# Recognizing the helices and loops of a response regulator domain

A binder at this site must cover exposed hydrocarbon while accommodating the charges and backbone groups around it. The target, a response regulatory domain-containing protein from Candidatus Falkowbacteria, sets greasy and charged side chains close together on both helices and loops.

Target sequence: MKEKKKANVLLVDSDKISLMYYGEILKNYFTNIYKTENGQSAKGIISQLEDKQACFDLAIIYNKLDDMPGQEICQLVRAKNQKAKIITVTTNPFSYKIANARAEGFDNYLLKPVTVQKFLEVIRD

Starting 66-residue minibinder: MSSKERAELFLKAFTEYGEKHFKERIEEAVKELGLSKEEAKKLIKKDMKEFYKDVYEIAENMAKED

The two are predicted to dock like this:
């Protein structure tokens, strides 16, 4: 039995199908995965973890959430854990580059639809 | 819902999800890179095959979680 990491993982995407997909990939690697469908719910979960003196170590955030820019959630995660790995997800493979992600505070980006190999490469960097 | 029913819904949903996003990626390659549609399809072919393989593998594992 392989040991899963005890990292707290935040998934934020208005698309329930995307959340299910990321969850299925990640469940073999992490024990604490929190799925949220919008920025307001993500803020709530971040606050709940803070009340327990915990923070997120990994966050996967769609950059165009329905209620706020994903950048806003990125800033909140980073404020609680400067060492968090925060990855955005985008649908635009040719206009969105690593420089765009880093200017918005993310460490890297993924393109929908995400393959398992690329997901793992990005989160392990 | 049974694990097999969940896996069937997952497979259907993610086949459609892939079709949508790879269609968009083809359109962007035509627009941004000036490729023909056939050239754009060749450009994304490996990622597309990997994605559907991943979807099938996840669905198979999901169906076994009874």
């Amino acid at each position: 039995m392989k040991e899963k990491k005890k990292a707290n993982v935040l998934l934020v995407d208005s698309d329930k199908i995307s959340l299910m997909y990321y969850g299925e990939i990640l469940k073999n690697y992490f024990t604490n995965i929190y799925k949220t469908e919008n920025g307001q719910s993500a803020k709530g979960i971040i606050s709940q973890l803070e009340d327990k003196q915990a923070c997120f170590d990994l966050a996967i955030i769609y950059n165009k959430l329905d209620d706020m820019p994903g950048q806003e959630i990125c800033q909140l995660v980073r404020a609680k854990n400067q060492k968090a790995k925060i990855i955005t997800v985008t649908t635009n493979p040719f206009s969105y580059k690593i420089a765009n992600a880093r200017a918005e505070g993310f460490d890297n980006y993924l393109l929908k639809p995400v393959t398992v190999q690329k997901f793992l490469e990005v989160i392990r960097d | 819902m049974s694990s097999k029913e969940r896996a069937e819904l997952f497979l259907k949903a993610f086949t459609e999800y892939g079709e949508k996003h790879f269609k968009e990626r083809i359109e962007e390659a035509v627009k941004e890179l000036g490729l023909s549609k056939e050239e754009a399809k060749k450009l994304i072919k490996k990622d597309m095959k990997e994605f559907y393989k991943d979807v099938y593998e996840i669905a198979e594992n999901m169906a076994k979680e009874d």

The binder meets this surface with two helices. Every structure here is predicted, and every effect on binding is a computed judgment of the modelled interface, with nothing measured. Each round alters the reference, the best design so far.

## Contacts along both binder helices

Round 1 makes Glu32→Ala + Phe51→Met + Glu65→Arg. Glu32 grazes target Phe94, Phe51 rests on target Tyr21 and Pro113, and Glu65 pairs with target Lys27 while lying near the like-charged target Glu24. The variant ranks worse and has no reliable placement. Losing the ring or the salt bridge could be responsible.

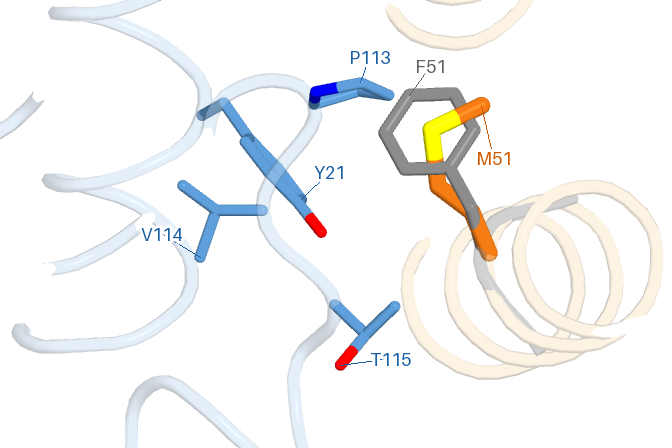
Phe51→Met near target Tyr21 and Pro113, with the old side chain gray, the new one orange and target residues blue. Here and below, any dashes link polar atoms that lie close in one sampled model; the text follows the consensus of the predictions, so the two can differ.

Round 2 tries Arg25→Leu + Glu28→Arg + Glu50→Lys. Arg25 touches target Pro93 and hydrogen-bonds to the target's Lys112 backbone, Glu28 meets target Pro93 and Phe94, and Glu50 meets target Thr115. The design is far inferior by the score, and its position is uncertain. Leucine cannot supply that hydrogen bond, but two charge reversals confound the result.

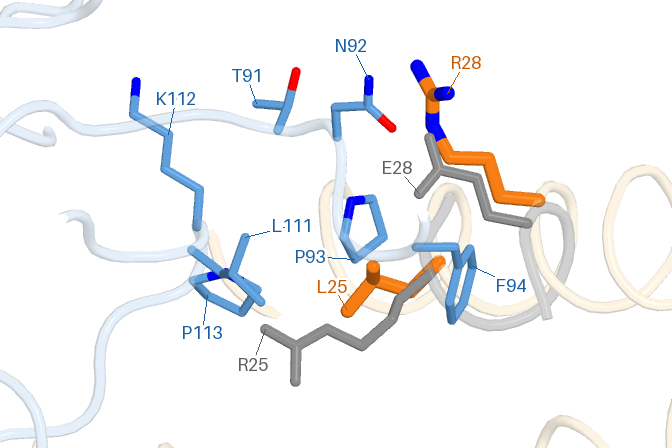
Arg25→Leu + Glu28→Arg beside target Pro93, Phe94 and Lys112.

Round 3 returns to Arg25 with Phe14→Tyr + Phe22→Tyr + Arg25→Lys. Phe14 covers target Ile17, Met20 and Tyr21, and Phe22 lies on target Pro113. Together these are predicted to diminish binding, and no dependable complex emerges. Burying new hydroxyls in greasy contacts may be costly.

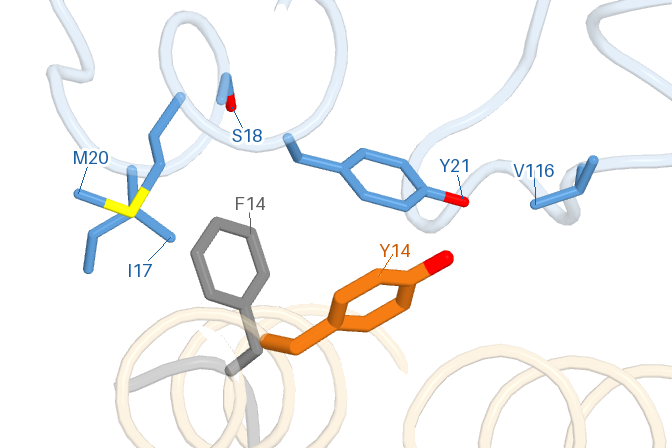
Phe14→Tyr among target Ile17, Met20 and Tyr21.

In round 4, Ala13→Leu + Glu24→Leu + Glu28→Asn alters light contacts with target Ile17 and Thr91, respectively, and Glu28's contact with target Pro93 and Phe94. This ranks better and becomes the reference. Leu13 reaches target Ile17 and Met20, Leu24 still only brushes target Thr91, and Asn28 keeps target Phe94. The added hydrophobic cover plausibly helps, although binder Ile58 leaves target Tyr21.

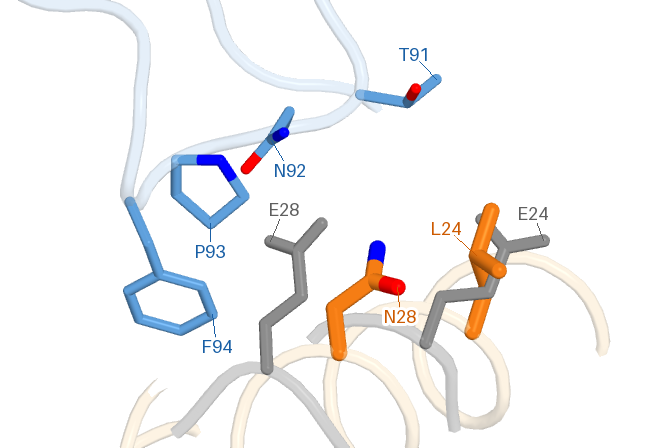
Glu28→Asn + Glu24→Leu along target Thr91 to Phe94.

## Around target Pro113 and Val116

Round 5 introduces Tyr17→Glu + His21→Asn + Asp54→Tyr. Tyr17 spans target Ile17 and Pro113 and hydrogen-bonds to target Ser18. His21 contacts target Lys112 and Pro113, while Asp54 bonds to the target's Val116 backbone. The result ranks far worse, with no trustworthy geometry. Two rings and their polar partners' neighborhood change at once, so the cause is unresolved.

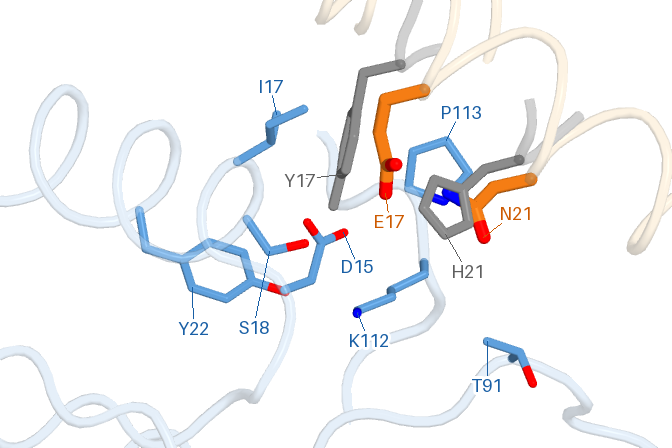
Tyr17→Glu + His21→Asn near target Ile17, Ser18, Lys112 and Pro113.

Round 6 combines Phe22→Leu + Asn28→Ile + Asp54→Met, at contacts with target Pro113, Phe94 and Val116, respectively. Predicted binding diminishes sharply, and placement is again unreliable. Both this round and the previous one remove Asp54, suggesting that the target backbone favors its carboxylate.

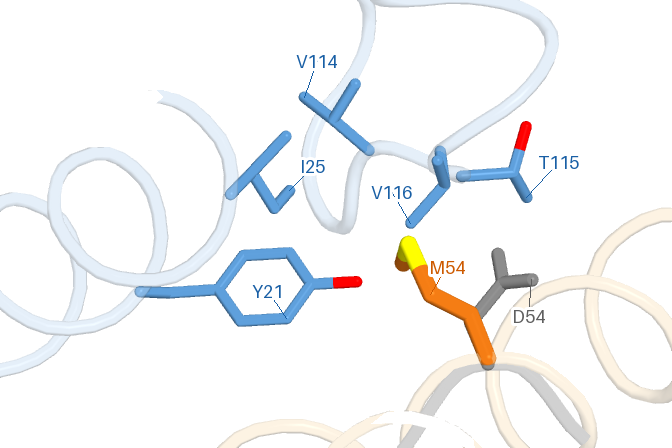
Asp54→Met near target Val116, with the variant laid onto the earlier design's pose.

## The target's Glu24 and Phe94 flanks

Round 7 makes only Met62→Ile, where methionine leans on target Glu24. The variant is superior by the score and becomes the reference. Ile62 keeps that contact, and binder Asn28 gains target Asn92. A less flexible side chain may pack more steadily, though the contacts explain little.

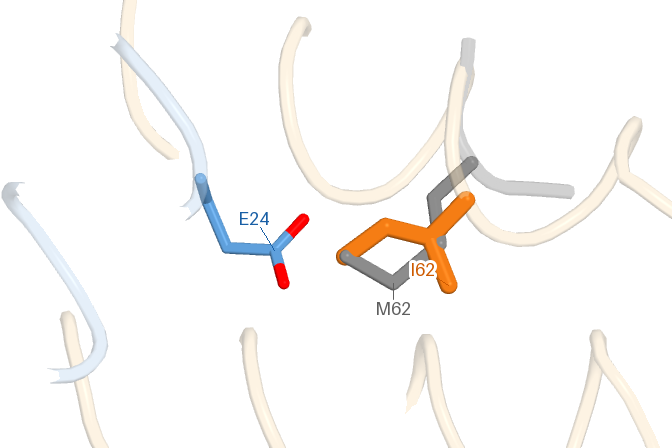
Met62→Ile against target Glu24.

Round 8 applies Leu13→Phe + Leu43→Lys + Phe51→Met. The old residues touch target Ile17 and Met20, target Phe94, and target Tyr21 and Pro113, respectively. The combination ranks far worse. Phe13 loses target Ile17, Lys43 finds no stable partner, and Met51 loses target Tyr21. Thinner packing at all three places probably contributes.

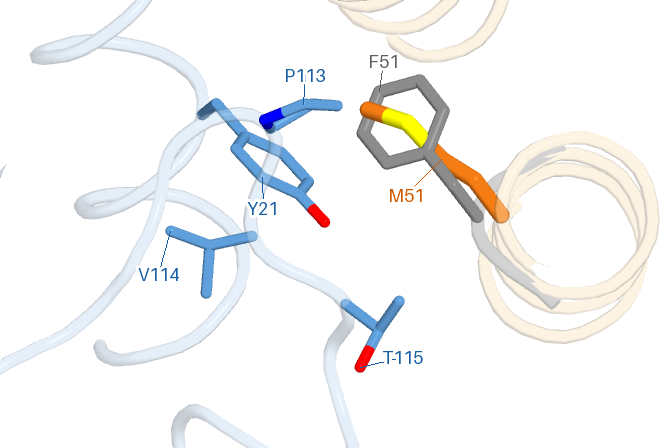
Phe51→Met beside target Tyr21 and Pro113.

Round 9 tests Phe22→Met + Asn28→Ser + Glu32→Asn. Phe22 touches target Pro113, the other two touch target Phe94, and Asn28 also meets target Asn92. The ranking is essentially unchanged, so the reference stays. Met22 and Ser28 retain target Pro113 and Phe94, while Asn32 disengages. These positions appear to allow some latitude.

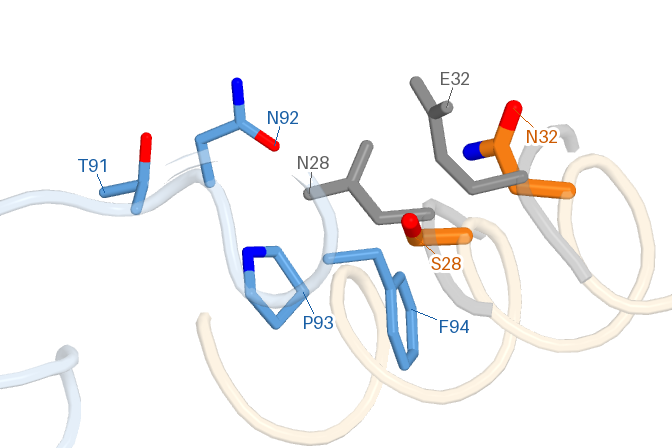
Asn28→Ser + Glu32→Asn near target Asn92 and Phe94.

## Target Tyr21 and the Lys112 backbone

Round 10 brings Phe14→Tyr + Arg25→Tyr + Ile62→Tyr. Phe14 now spans target Ile17, Met20, Tyr21 and Glu24. Arg25 touches target Pro93 and Leu111 and bonds to the target's Lys112 backbone, and Ile62 meets target Glu24. The design is inferior by the score. Tyr14 bonds to the target backbone and Tyr62 to target Glu24, but the bond to target Lys112 and binder Glu65's salt bridge disappear. The new bonds, including a salt bridge from binder Asp47 to target Lys118, apparently do not compensate.

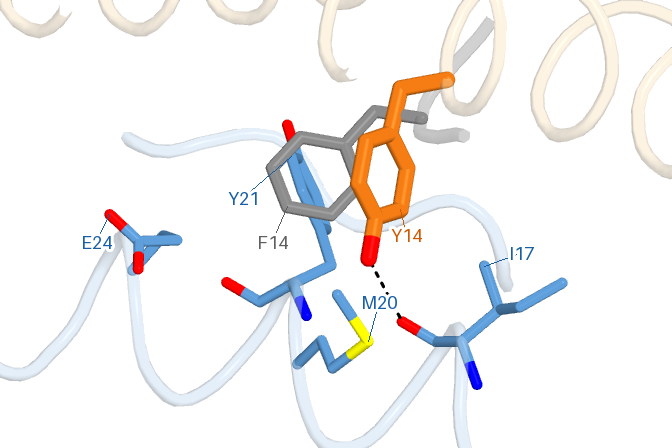
Phe14→Tyr against target Ile17, Met20, Tyr21 and Glu24.

Round 11 changes the same broad Phe14 contact with Phe14→Val + Ala29→Asn + Asp47→Pro. Ala29 rests on target Phe94, and Asp47 skims target Thr115. The set is predicted to boost binding and becomes the reference. Val14 touches only target Tyr21, Asn29 and Pro47 make marginal contact, and binder Arg25 loses its backbone bond. Relief of crowding is conceivable, but the contacts do not explain the gain.

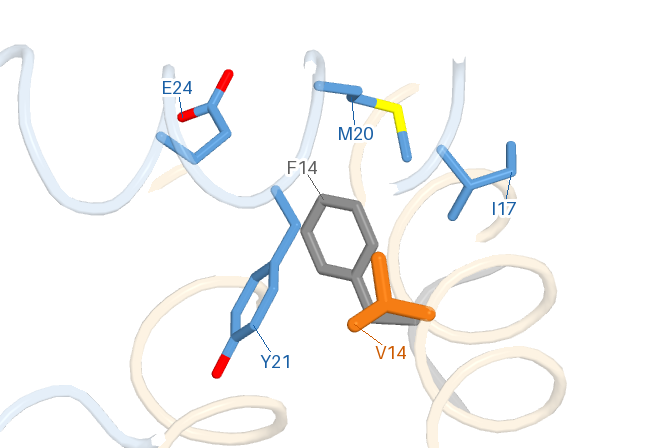
Phe14→Val near target Met20 and Tyr21.

Round 12 makes Arg25→Gln + Glu32→Tyr + Tyr52→Phe. Arg25 touches target Leu111, Glu32 touches target Phe94, and Tyr52 has no lasting target contact. The variant ranks better and is carried forward. Gln25 restores the bond to the target's Lys112 backbone, Tyr32 lies on target Phe94, and Phe52 stays uninvolved. Binder Tyr17 also regains its bond to target Ser18. Either bond, or the pairing of rings, could help.

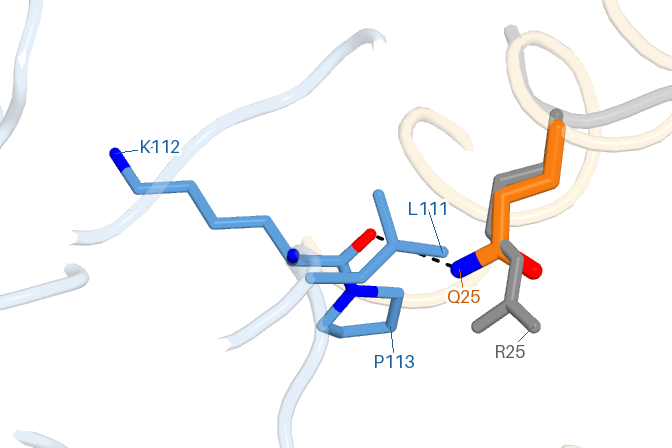
Arg25→Gln beside target Leu111, Lys112 and Pro113.

## The loop from target Thr91 to Phe94

Round 13 isolates Leu24→Asn, where leucine just reaches target Thr91. Predicted binding holds about level, and Leu24 stays. Asn24 bonds to the backbone of target Thr91, perhaps merely replacing a bond to water.

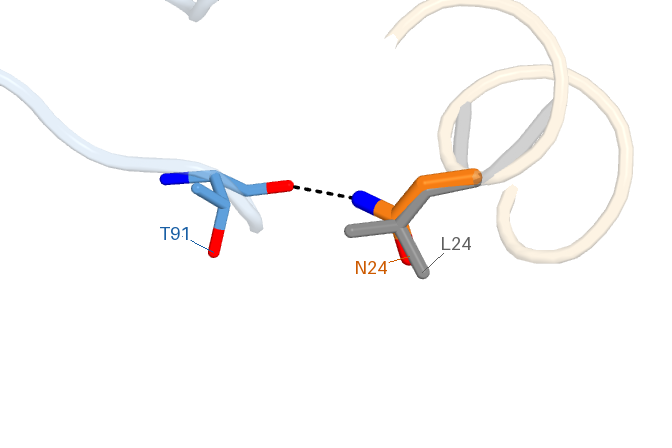
Leu24→Asn next to target Thr91.

Round 14 isolates Asn28→Lys, at a contact with target Phe94. This substitution ranks worse. Lys28 bonds to the target's Thr91 backbone and leaves the ring, which seems a poor exchange.

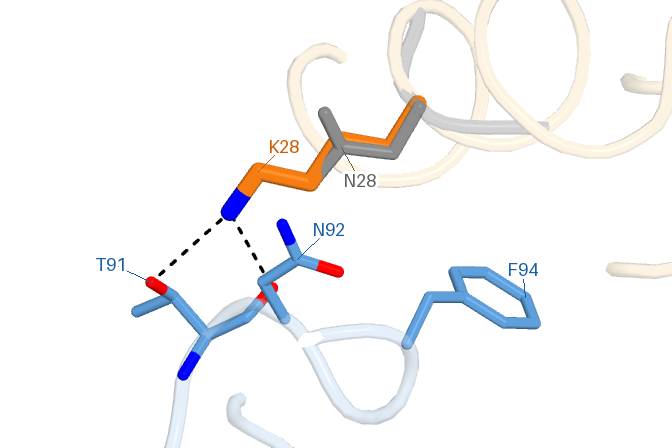
Asn28→Lys near target Thr91, Asn92 and Phe94.

Round 15 tries Gln25→Arg + Asn29→Ala + Tyr56→Lys. Gln25 holds target Leu111 and the Lys112 backbone, Asn29 grazes target Phe94, and Tyr56 lacks a regular partner. The variant is comparable by the score, leaving the reference in place. Arg25 reproduces glutamine's contacts, Ala29 settles on target Phe94, and Lys56 remains unengaged. Either donor therefore seems adequate at position 25.

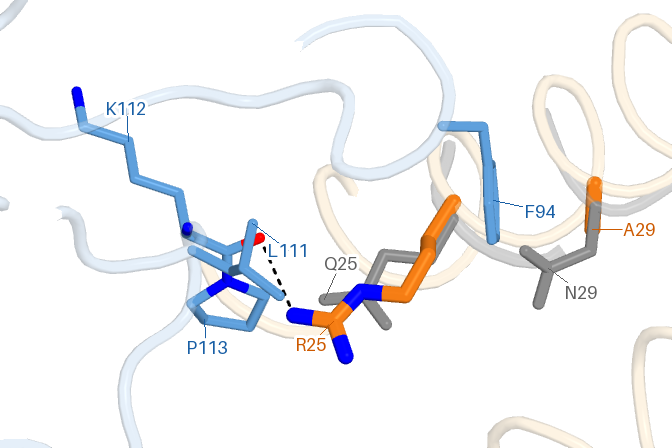
Gln25→Arg + Asn29→Ala near target Phe94, Leu111 and Lys112.

## The target helix from Ile17 to Glu24

Round 16 applies Phe10→His + Phe22→Met + Val55→Pro. Phe10 covers target Met20, Tyr21 and Glu24, Phe22 meets target Pro113, and Val55 brushes target Tyr21. The design ranks far worse and cannot be placed with confidence. Met22 was tolerated in round 9, so suspicion falls on the more polar ring or on proline disrupting the binder's second helix.

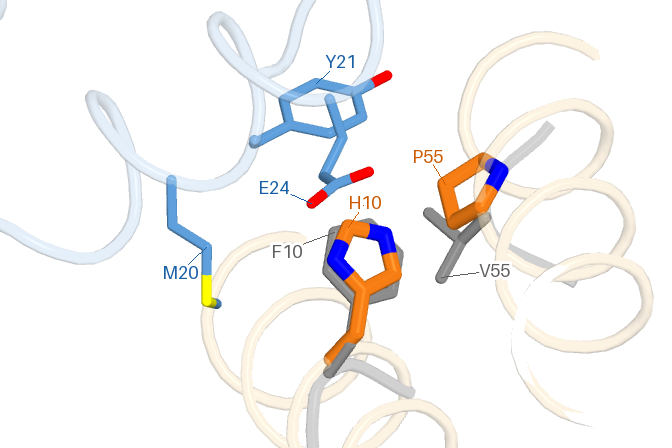
Phe10→His + Val55→Pro near target Met20, Tyr21 and Glu24, with the variant laid onto the earlier design's pose.

Round 17 replaces that same ring in Phe10→Leu + Asn29→Lys + Tyr32→Ile. Asn29 lightly touches target Phe94, and Tyr32 rests against it. The combination is predicted to diminish binding greatly. Lys29 and Ile32 both contact target Phe94, but Leu10 keeps only target Met20. The smaller footprint is a likely contributor.

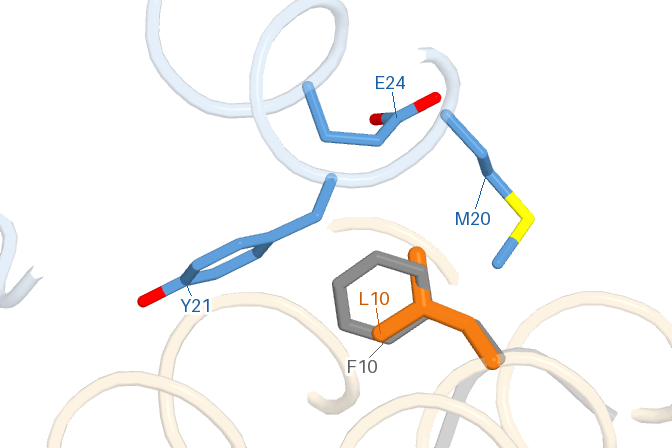
Phe10→Leu near target Met20, Tyr21 and Glu24.

Round 18 makes Tyr17→Lys + Tyr32→Thr + Phe51→Ile. Tyr17 joins target Ile17, Ser18 and Pro113, Tyr32 meets target Phe94, and Phe51 bridges target Tyr21 and Pro113. By the score, the variant is far inferior. Lys17 forms a salt bridge with target Asp15 but abandons target Ser18 and Pro113. Thr32 keeps its contact, while Ile51 trades target Tyr21 for Val114 and Thr115. An ion pair seemingly cannot offset the loss of rings linking helix to loop.

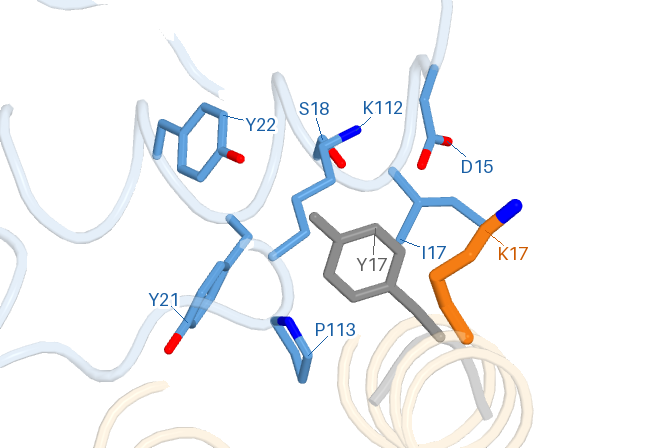
Tyr17→Lys among target Asp15, Ile17, Ser18 and Pro113.

## The assembled interface

The best design is that of round 12, which includes the substitutions of rounds 4, 7 and 11. It ranks far better than the start, and its interface is confidently predicted.

Final sequence: MSSKERAELFLKLVTEYGEKHFKLQIENNVKYLGLSKEEAKKLIKKPMKEFFKDVYEIAENIAKED

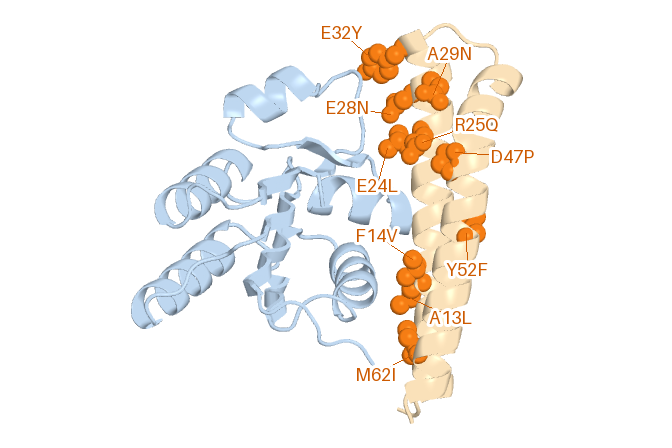
The whole final complex, with the target pale blue, the binder pale orange and side chains that differ from the start as orange spheres.

The predictions favor an aromatic core, although most of the evidence comes from combined substitutions. Binder Phe10 covers target Met20 and Tyr21, while binder Tyr17 and Phe51 link that helix to target Pro113, with binder His21 alongside. Around this core, the preferred designs carry leucine at binder position 13, valine at 14, phenylalanine or methionine at 22, and isoleucine at 62.

The favored polar contacts are binder Tyr17 to target Ser18, glutamine or arginine at binder position 25 to the target's Lys112 backbone, and binder Asp54 to the target's Val116 backbone. Binder Glu65 keeps its salt bridge to target Lys27. Target Phe94 is well served by a small polar residue at binder position 28, with Tyr32 and Leu33 nearby.

The predictions argue against replacing the core rings or Asp54, against tyrosine at binder position 14 or lysine at 28, and probably against proline within the second helix. They also discourage giving up packing merely to gain a hydrogen bond or salt bridge.